Substitutions in a minibinder against a phage major tail protein

The target is a phage major tail protein of the TP901-1 family, from Selenomonadaceae, possibly a single domain of it. Its site consists mostly of strands and neighbouring loops. The 93-residue binder pairs one long strand with the target's strands and rests two helices beside it.

Target sequence: MANQLHIYYGNISKEGTDGTEASAGTGLSPISVTLDAAKEESKVIMCAVRCDEGYHIEGETTLKLVGANAAKWKLAPDGDFGSPADADMNGAWGDSITLEHVGSLNAAFWVKAMSSKDEKPSNDTSVSLQAEGLVAADEGA

Starting binder: QKKKVRFLAPVKAQFYSSEEDEKIYEKQIIFLQKFAEEFNAKDLSEEEQKELIEKYVEEFKKEVSDDEEAVENLKENLENFIKNQIKFRKLAQ

Computed backbone of the complex, before any changes:
């Protein structure tokens, strides 16, 4: 049974159908950041959630981070932010967010990853971003 | 018909403190990608999965770095990949 709900990153247009699909199925396309922990760097990127063409989410779509090191990441809904710096300053950052009106066009949201000076050099693959909702077919589809 | 669905997207953070560390962990990503391609191309038993991990760990030690922390991090990430593939296959059913 096909999953109709997906997450995208990289060169996202708000309300577009672009971006690179983040896929757990192949393990080849993670949402990725690189952080200089000696500087306590954090980075903010725009992502999108959308359904396949012909489908939408009834009610809310819930996004949350799961996994051992999920606390190193935060999410914010899009507040018409024009840049990652704007989102960092003004975002409603939390461990979980909900979005309404998710259909087949990009619903933008923001992802932040953080580091501290105690962080040892590594690749951390312990975390996943979960999207959940009630998928329904569009009328006439 | 309406259906509750759950999608899991992998995320990855690379942490570094020096340019040399950065290069080591960037090369580790290449090994993770090659492992994923070989793993996805085969239908491996649990023992064969362990053998594949050992193969990639030994190749990394020879070609990139035998630093204990970098090698243990690679092994952990290969194991995480396998666990995630199992979860993904169950969600796709």
């Amino acid at each position: 049974m096909a999953n109709q709900l997906h997450i995208y990153y990289g060169n996202i247009s708000k309300e577009g159908t672009d971006g690179t699909e983040a896929s757990a199925g192949t393990g080849l396309s993670p949402i990725s950041v690189t952080l200089d922990a000696a500087k306590e760097e954090s980075k903010v990127i725009m992502c999108a959630v959308r359904c396949d063409e012909g489908y939408h989410i009834e009610g809310e779509t819930t996004l949350k981070l799961v996994g051992a090191n999920a606390a190193k990441w935060k999410l914010a809904p899009d507040g018409d932010f024009g840049s990652p710096a704007d989102a960092d300053m003004n975002g409603a950052w939390g461990d979980s967010i909900t979005l309404e009106h998710v259909g087949s066009l990009n619903a933008a949201f923001w992802v932040k990853a953080m580091s501290s000076k105690d962080e040892k050099p590594s690749n951390d693959t312990s975390v996943s971003l979960q999207a959940e909702g009630l998928v329904a077919a569009d009328e006439g589809a | 018909q309406k259906k509750k669905v759950r999608f899991l997207a992998p995320v990855k953070a690379q942490f570094y403190s020096s340019e040399e560390d950065e290069k080591i962990y960037e090369k580790q990503i290449i090994f993770l990608q090659k492992f994923a391609e070989e793993f996805n191309a085969k239908d491996l038993s649990e023992e064969e999965q362990k053998e594949l991990i050992e193969k990639y760990v030994e190749e990394f030690k020879k070609e990139v770095s035998d630093d204990e922390e970098a090698v243990e991090n690679l092994k952990e990430n290969l194991e995480n990949f396998i666990k995630n593939q199992i979860k993904f296959r169950k969600l796709a059913q």

Each effect comes from comparing predicted complexes, so structures and outcomes alike are computed, not measured. Each step modifies the parent sequence, the best design so far. Residues belong to the binder unless marked as the target's.

Step 1 is Q28->W + E69->L + N80->F, all in the helices. Q28 and N80 hydrogen-bond to target N123 and T125, and E69 forms a salt bridge with target K120. Carrying these, the binder is predicted to bind far worse than the parent sequence, and no reliable complex emerges. Hydrophobic side chains probably leave these polar partners unsatisfied.

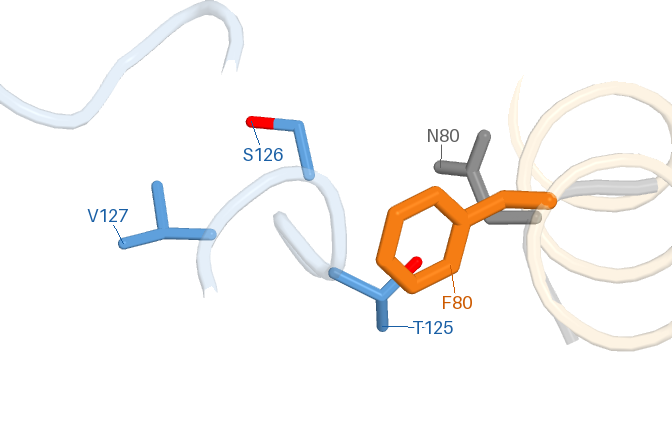
N80->F laid onto the parent's pose near target T125, S126 and V127, with the old side chain gray, the new one orange and target residues blue. In every panel, a dashed line is a polar contact in that particular model; the text counts only contacts that most of the models share.

Step 2 is R6->K + K12->Q, on the strand. R6 forms a salt bridge with target E132, and K12 lies against target P30 and T125. This variant outperforms the parent sequence in predicted binding. K6 gives up the salt bridge, while Q12 adds a hydrogen bond to target S32 that may help, though neither is tested alone. Both are carried forward.

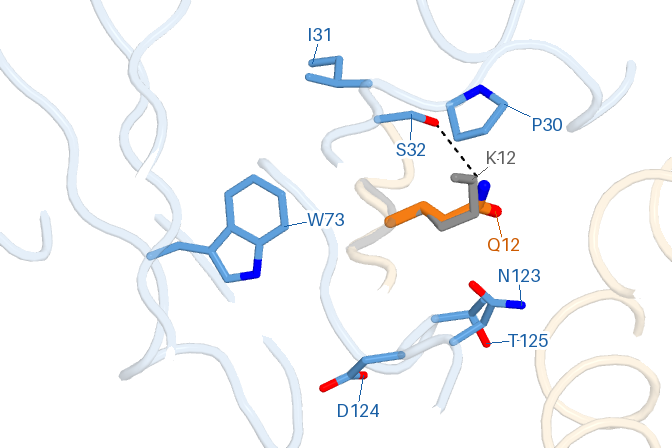
K12->Q with target P30, S32 and T125.

Step 3 is Y16->D + I29->Y + N77->K. Y16 ends the strand against target T34, L35 and D36. In the helices, I29 touches target N123, and N77 hydrogen-bonds to target T125 and the N123 backbone. The modelled complex shows severely impaired binding, with no dependable pose. An acid beside target D36 and the loss of N77's bonds are both plausible causes.

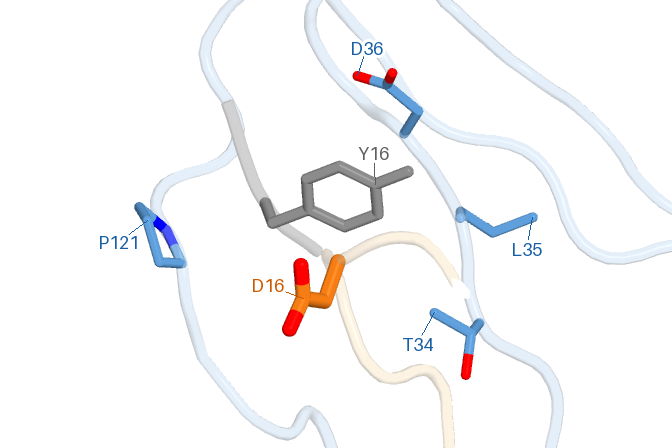
Y16->D with target T34, L35 and D36.

Step 4 is F15->P + N80->Q. The F15 ring sits among target L35, S115, E119 and D124, and N80 bonds to target T125. With these, the binder is expected to bind worse than the parent sequence. Of those four neighbours P15 keeps only target E119, and Q80 touches T125 without bonding. Proline likely fills the ring's space poorly.

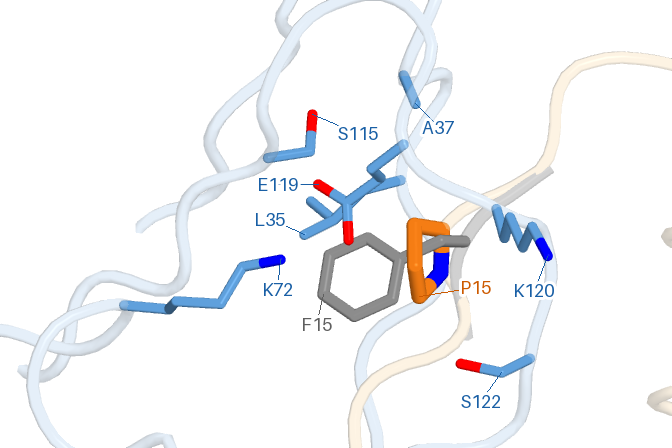
F15->P with target L35, S115 and E119.

Step 5 is K2->D + N73->Q + A92->H. K2, just before the strand, forms a salt bridge with target E58. Helical N73 bonds to the backbone of target N123, and A92 grazes target M1. This design falls far short of the parent sequence in predicted binding. Q73 keeps its bond, but the salt bridge goes, as do hydrogen bonds from Y25 and N80. Reversing the charge near target E58 may contribute.

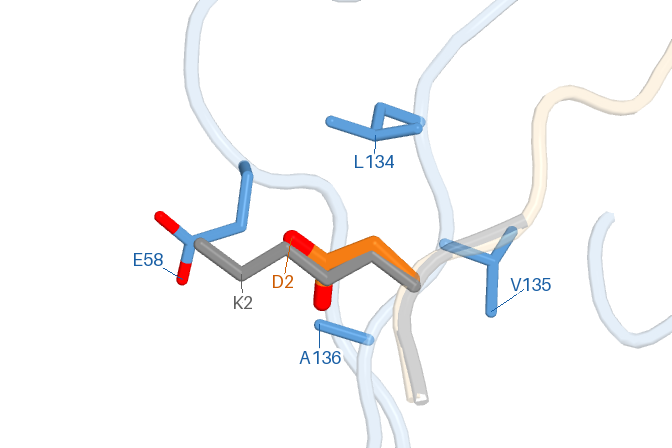
K2->D with target E58, L134 and A136.

Step 6 is P10->L + F81->L. P10, mid-strand, touches target S23 and P30, and helical F81 rests on target G27. Following these substitutions, computed binding is about unchanged. L10 trades target S23 for T125 and keeps its backbone bond, while L81 only brushes the loop. Neither original ring seems essential.

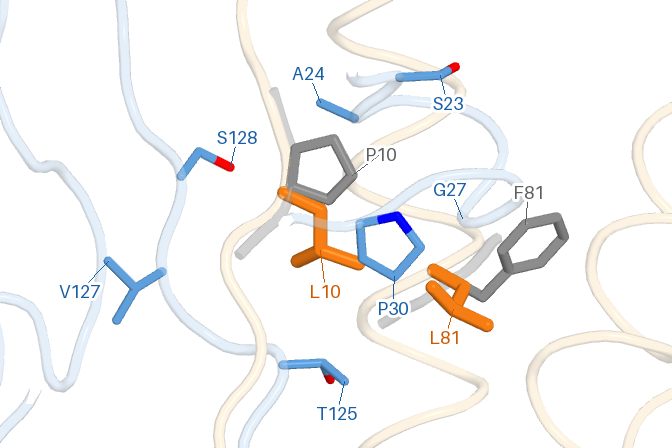
P10->L and F81->L with target S23, G27, P30 and T125.

Step 7 is A9->G + F15->Y + Y16->F. A9 pairs with the backbone of target L129, F15 sits by target L35 and D124, and Y16 covers target T34 to D36. Carrying these, the binder is predicted to bind worse than the parent sequence. All three keep their contacts, although F7 loses target L5 and H6. Glycine may loosen the strand, or the added hydroxyl at 15 may fit poorly.

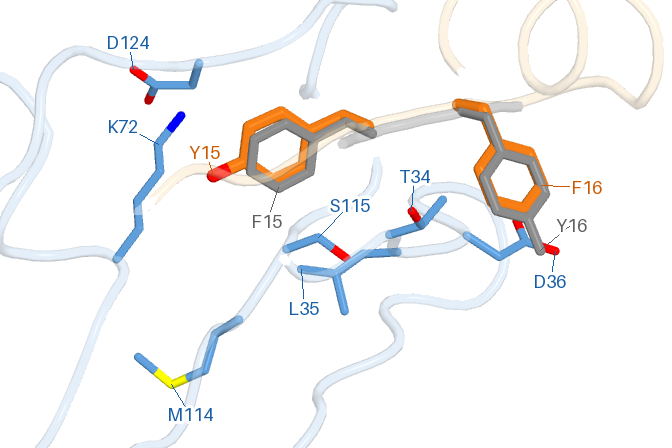
F15->Y and Y16->F with target T34, L35, D36, S115 and D124.

Step 8 is F15->P + S17->R. F15 nestles between target L35 and E119, and S17, in the following loop, skims target D36, A38 and P121. The variant underperforms the parent sequence in modelled binding. R17 bonds to the backbone of target K117, but P15 again loses most of its packing and P10 its backbone bond to target I31. The repeat points to the proline at 15.

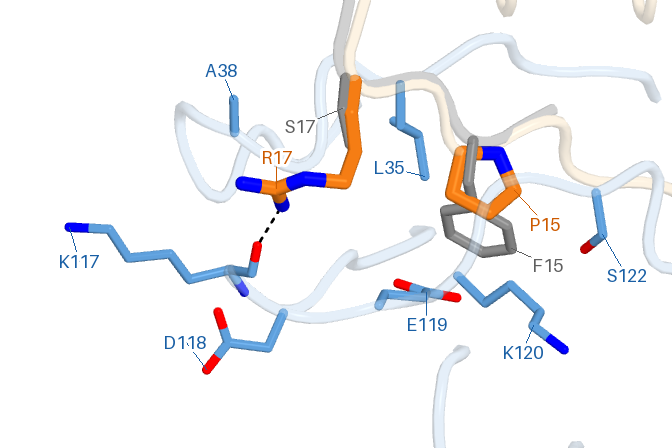
F15->P and S17->R with target L35, K117 and E119.

Step 9 is L8->F + A13->V + N77->Y. On the strand, L8 touches target Q130 and A13 touches target W73, while N77 bonds to target N123 and T125. Predicted binding is severely impaired, and the binder finds no convincing placement. As in step 3, N77 is replaced, which casts suspicion on its loss without isolating it.

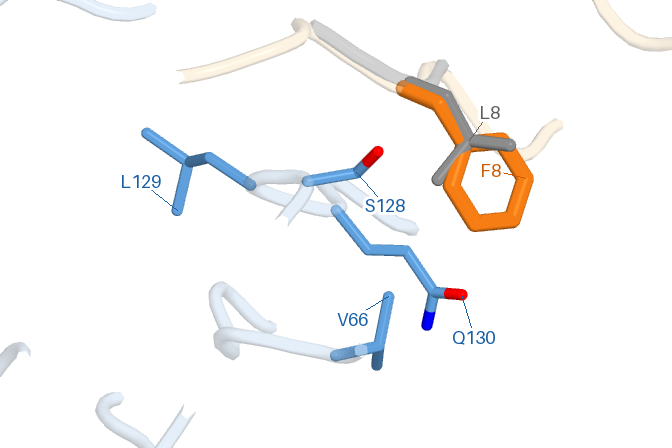
L8->F with target S128, L129 and Q130.

Step 10 is Q14->V + Q93->Y. Q14 lies between target T34 and N123, and terminal Q93 hardly reaches target M1. With these, the binder is expected to bind like the parent sequence. V14 keeps both neighbours and the backbone bonds, suggesting that the amide is dispensable, and Y93 stays peripheral.

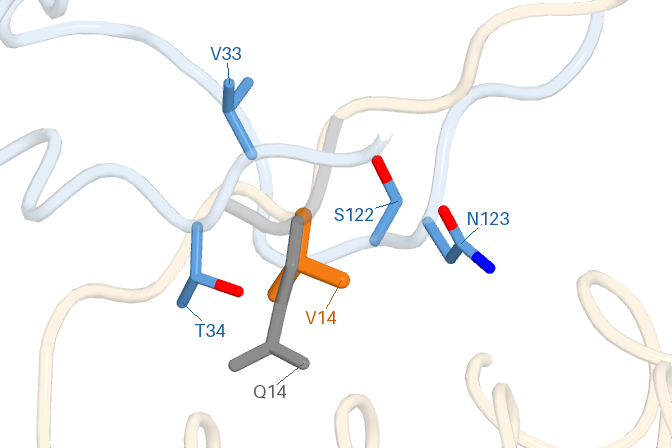
Q14->V with target V33, T34 and N123.

Step 11 is F15->I + E37->I. F15 contacts target L35, S115, E119 and D124, and helical E37 touches target L28. This design roughly matches the parent sequence in predicted binding. I15 keeps target L35 and E119, and I37 keeps L28. Unlike proline, isoleucine still reaches target L35, so hydrophobic contact may matter more than aromaticity.

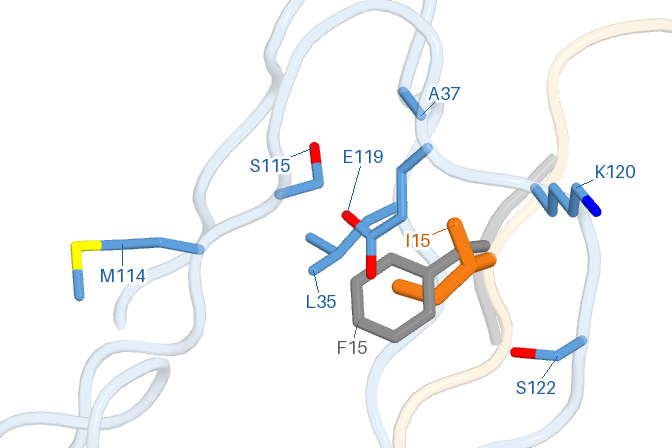
F15->I with target L35, S115 and E119.

Step 12 is L8->I + F15->Q + Y16->D. L8 touches target Q130, and both aromatics touch target L35. Following these substitutions, the modelled complex shows greatly impaired binding. I8 keeps its contact and Q15 hydrogen-bonds to target E119, but both 15 and 16 lose their packing on L35. The backbone bonds survive, so the likely costs are lost hydrophobic cover and an acid near target D36.

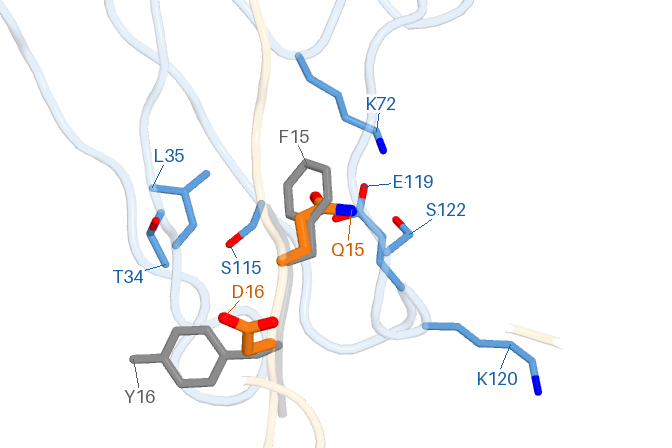
F15->Q and Y16->D with target T34, L35 and E119.

Step 13 is K6->L + N77->Y + Q93->L. K6 lies on target Q130, N77 bonds to target N123 and T125, and Q93 grazes target M1. Carrying these, the binder is predicted to bind far worse than the parent sequence. L6 adds contact with target E132, and L93 has no stable partner. Y77 touches its old partners but makes neither hydrogen bond, the likeliest cause given the earlier changes at 77.

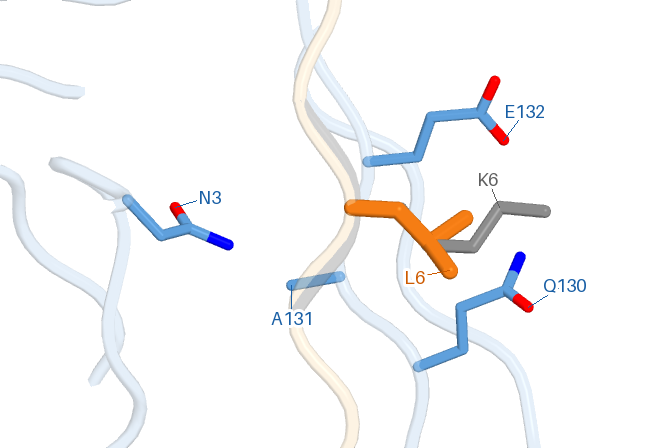
K6->L with target N3, Q130 and E132.

Step 14 is F7->L + A13->I + Q14->L, all on the strand. F7 rests on target L5, H6 and I7, A13 on target W73, and Q14 on target T34 and N123. The variant outperforms the parent sequence in computed binding. L7 trades target L5 for A131, L14 keeps its neighbours, and I13 now also reaches target L35 and A113. Fuller hydrophobic packing may help, but no single substitution can be credited. All three are carried forward.

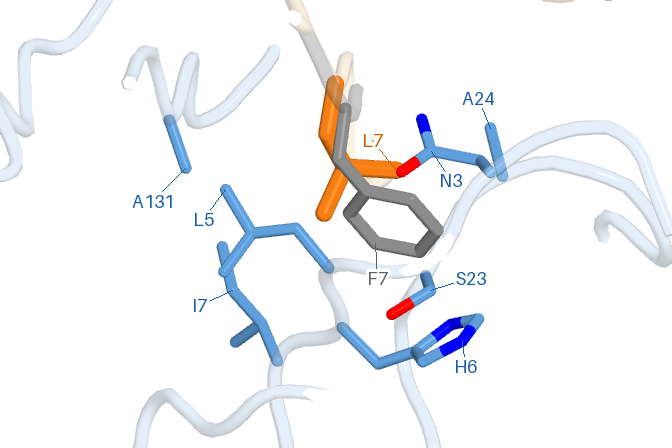
F7->L with target L5, H6, I7 and A131.

Step 15 is V5->E + L14->Y + N40->T. V5 touches target V135, L14 sits between target T34 and N123, and helical N40 bonds to the backbone of target T26. Predicted binding is greatly impaired. E5 gains bonds to the backbone of target Q4 and L5, Y14 keeps its contacts, and T40 loses its bond. A charge against target V135 or a bulky ring at 14 could be responsible.

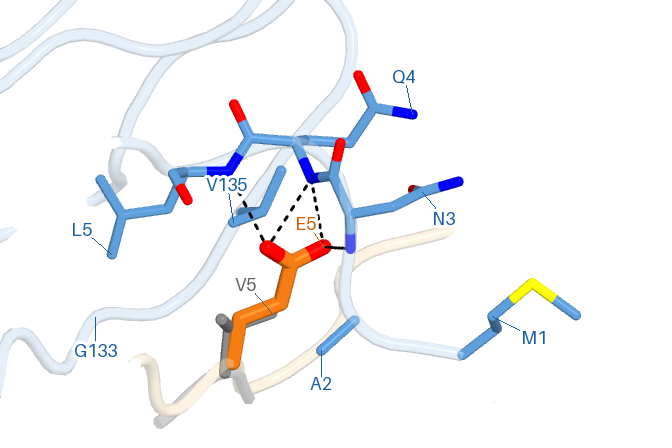
V5->E with target Q4, L5 and V135.

Step 16 is Q12->M + I13->A. Q12 bonds to target S32, and I13 contacts target L35, W73 and A113. With these, the binder is expected to bind like the parent sequence. The S32 bond goes and A13 keeps only target W73, while P10 and V11 gain contacts. Either these compensate, or the features gained at 12 and 13 matter less than they seemed to.

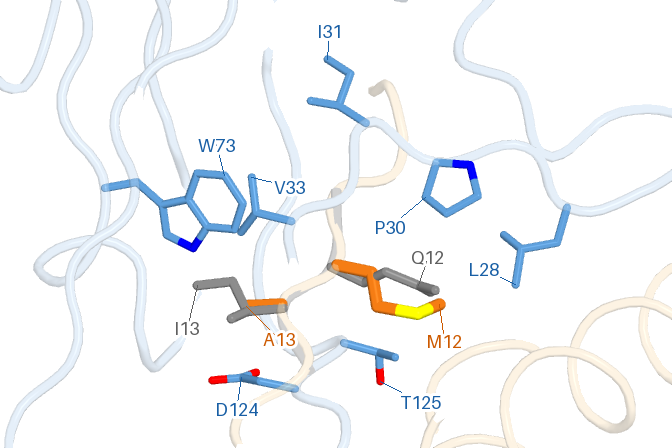
Q12->M and I13->A with target P30, V33, W73 and T125.

Step 17 is L14->F + Y25->H + E69->Y. L14 touches target T34 and N123, helical Y25 lies along target P121 to N123 with two hydrogen bonds, and E69 pairs with target K120. This design greatly underperforms the parent sequence in predicted binding. F14 keeps its contacts, H25 swaps both bonds for one to target S122, and Y69 loses the salt bridge. A weaker hold on this stretch is a likely cause, though a ring at 14 is again suspect.

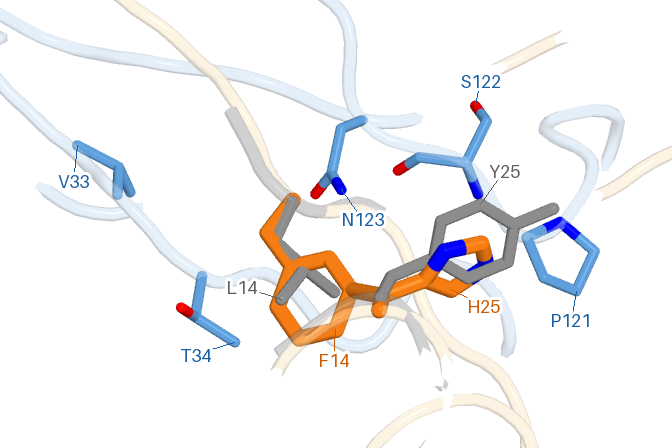
L14->F and Y25->H with target T34, P121, S122 and N123.

Step 18 is Q12->L + Y16->K + Q85->D. Q12 bonds to target S32, Y16 covers target T34 to D36, and helical Q85 skims target G25 to G27. Following these substitutions, modelled binding is about unchanged. L12 drops the S32 bond, again at no evident cost, and D85 stays marginal. K16 still touches target T34 and D36, and its positive charge probably suits D36 better than aspartate does.

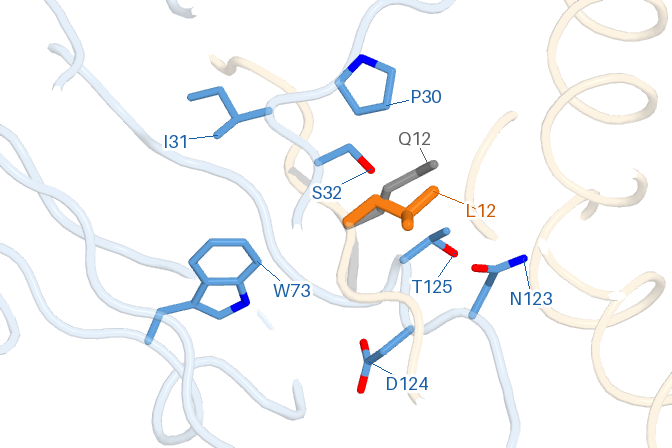
Q12->L with target P30, S32 and T125.

Step 19 is L7->D + L32->M. L7 contacts target H6, I7 and A131, and helical L32 just reaches target T125. Carrying these, the binder is predicted to bind like the parent sequence. M32 remains peripheral, while D7 keeps its backbone pairing and hydrogen-bonds to target N3 and S23, perhaps offsetting the lost packing.

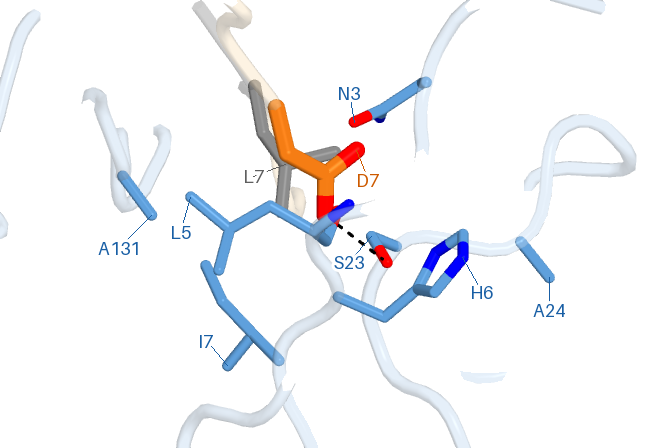
L7->D with target N3, L5, S23 and A131.

The best design is that of step 14, carrying R6->K + F7->L + K12->Q + A13->I + Q14->L. It is predicted to bind far better than the starting binder, with a confidently modelled interface.

Final binder: QKKKVKLLAPVQILFYSSEEDEKIYEKQIIFLQKFAEEFNAKDLSEEEQKELIEKYVEEFKKEVSDDEEAVENLKENLENFIKNQIKFRKLAQ

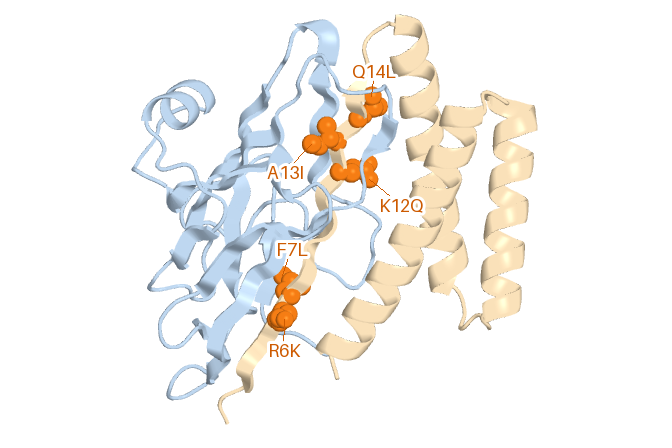
The final complex, with the target pale blue, the binder pale orange and side chains that differ from the start as orange spheres.

The predictions favor a binder whose strand, positions 3 to 16, pairs with target V135 to L129, I31 to A37, and S122 to D124. They favor hydrophobic side chains at 5 and 11, phenylalanine or isoleucine at 15 against target L35, and an aliphatic residue at 14. Isoleucine at 13 packs most fully, though alanine is tolerated, and positions 7, 10 and 12 accept varied chemistry. Position 16 takes tyrosine or lysine.

Beyond the strand, they favor keeping the polar contacts: N77 above all, with Y25, Q28, N73 and N80 along target P121 to T125, and the salt bridges from K2 to target E58 and E69 to target K120. Since substitutions came in groups, the cautions are inferences: avoid acids at 2, 5 and 16, proline or polar groups at 15, aromatic rings at 14, and bulky replacements for the helices' hydrogen-bonding residues.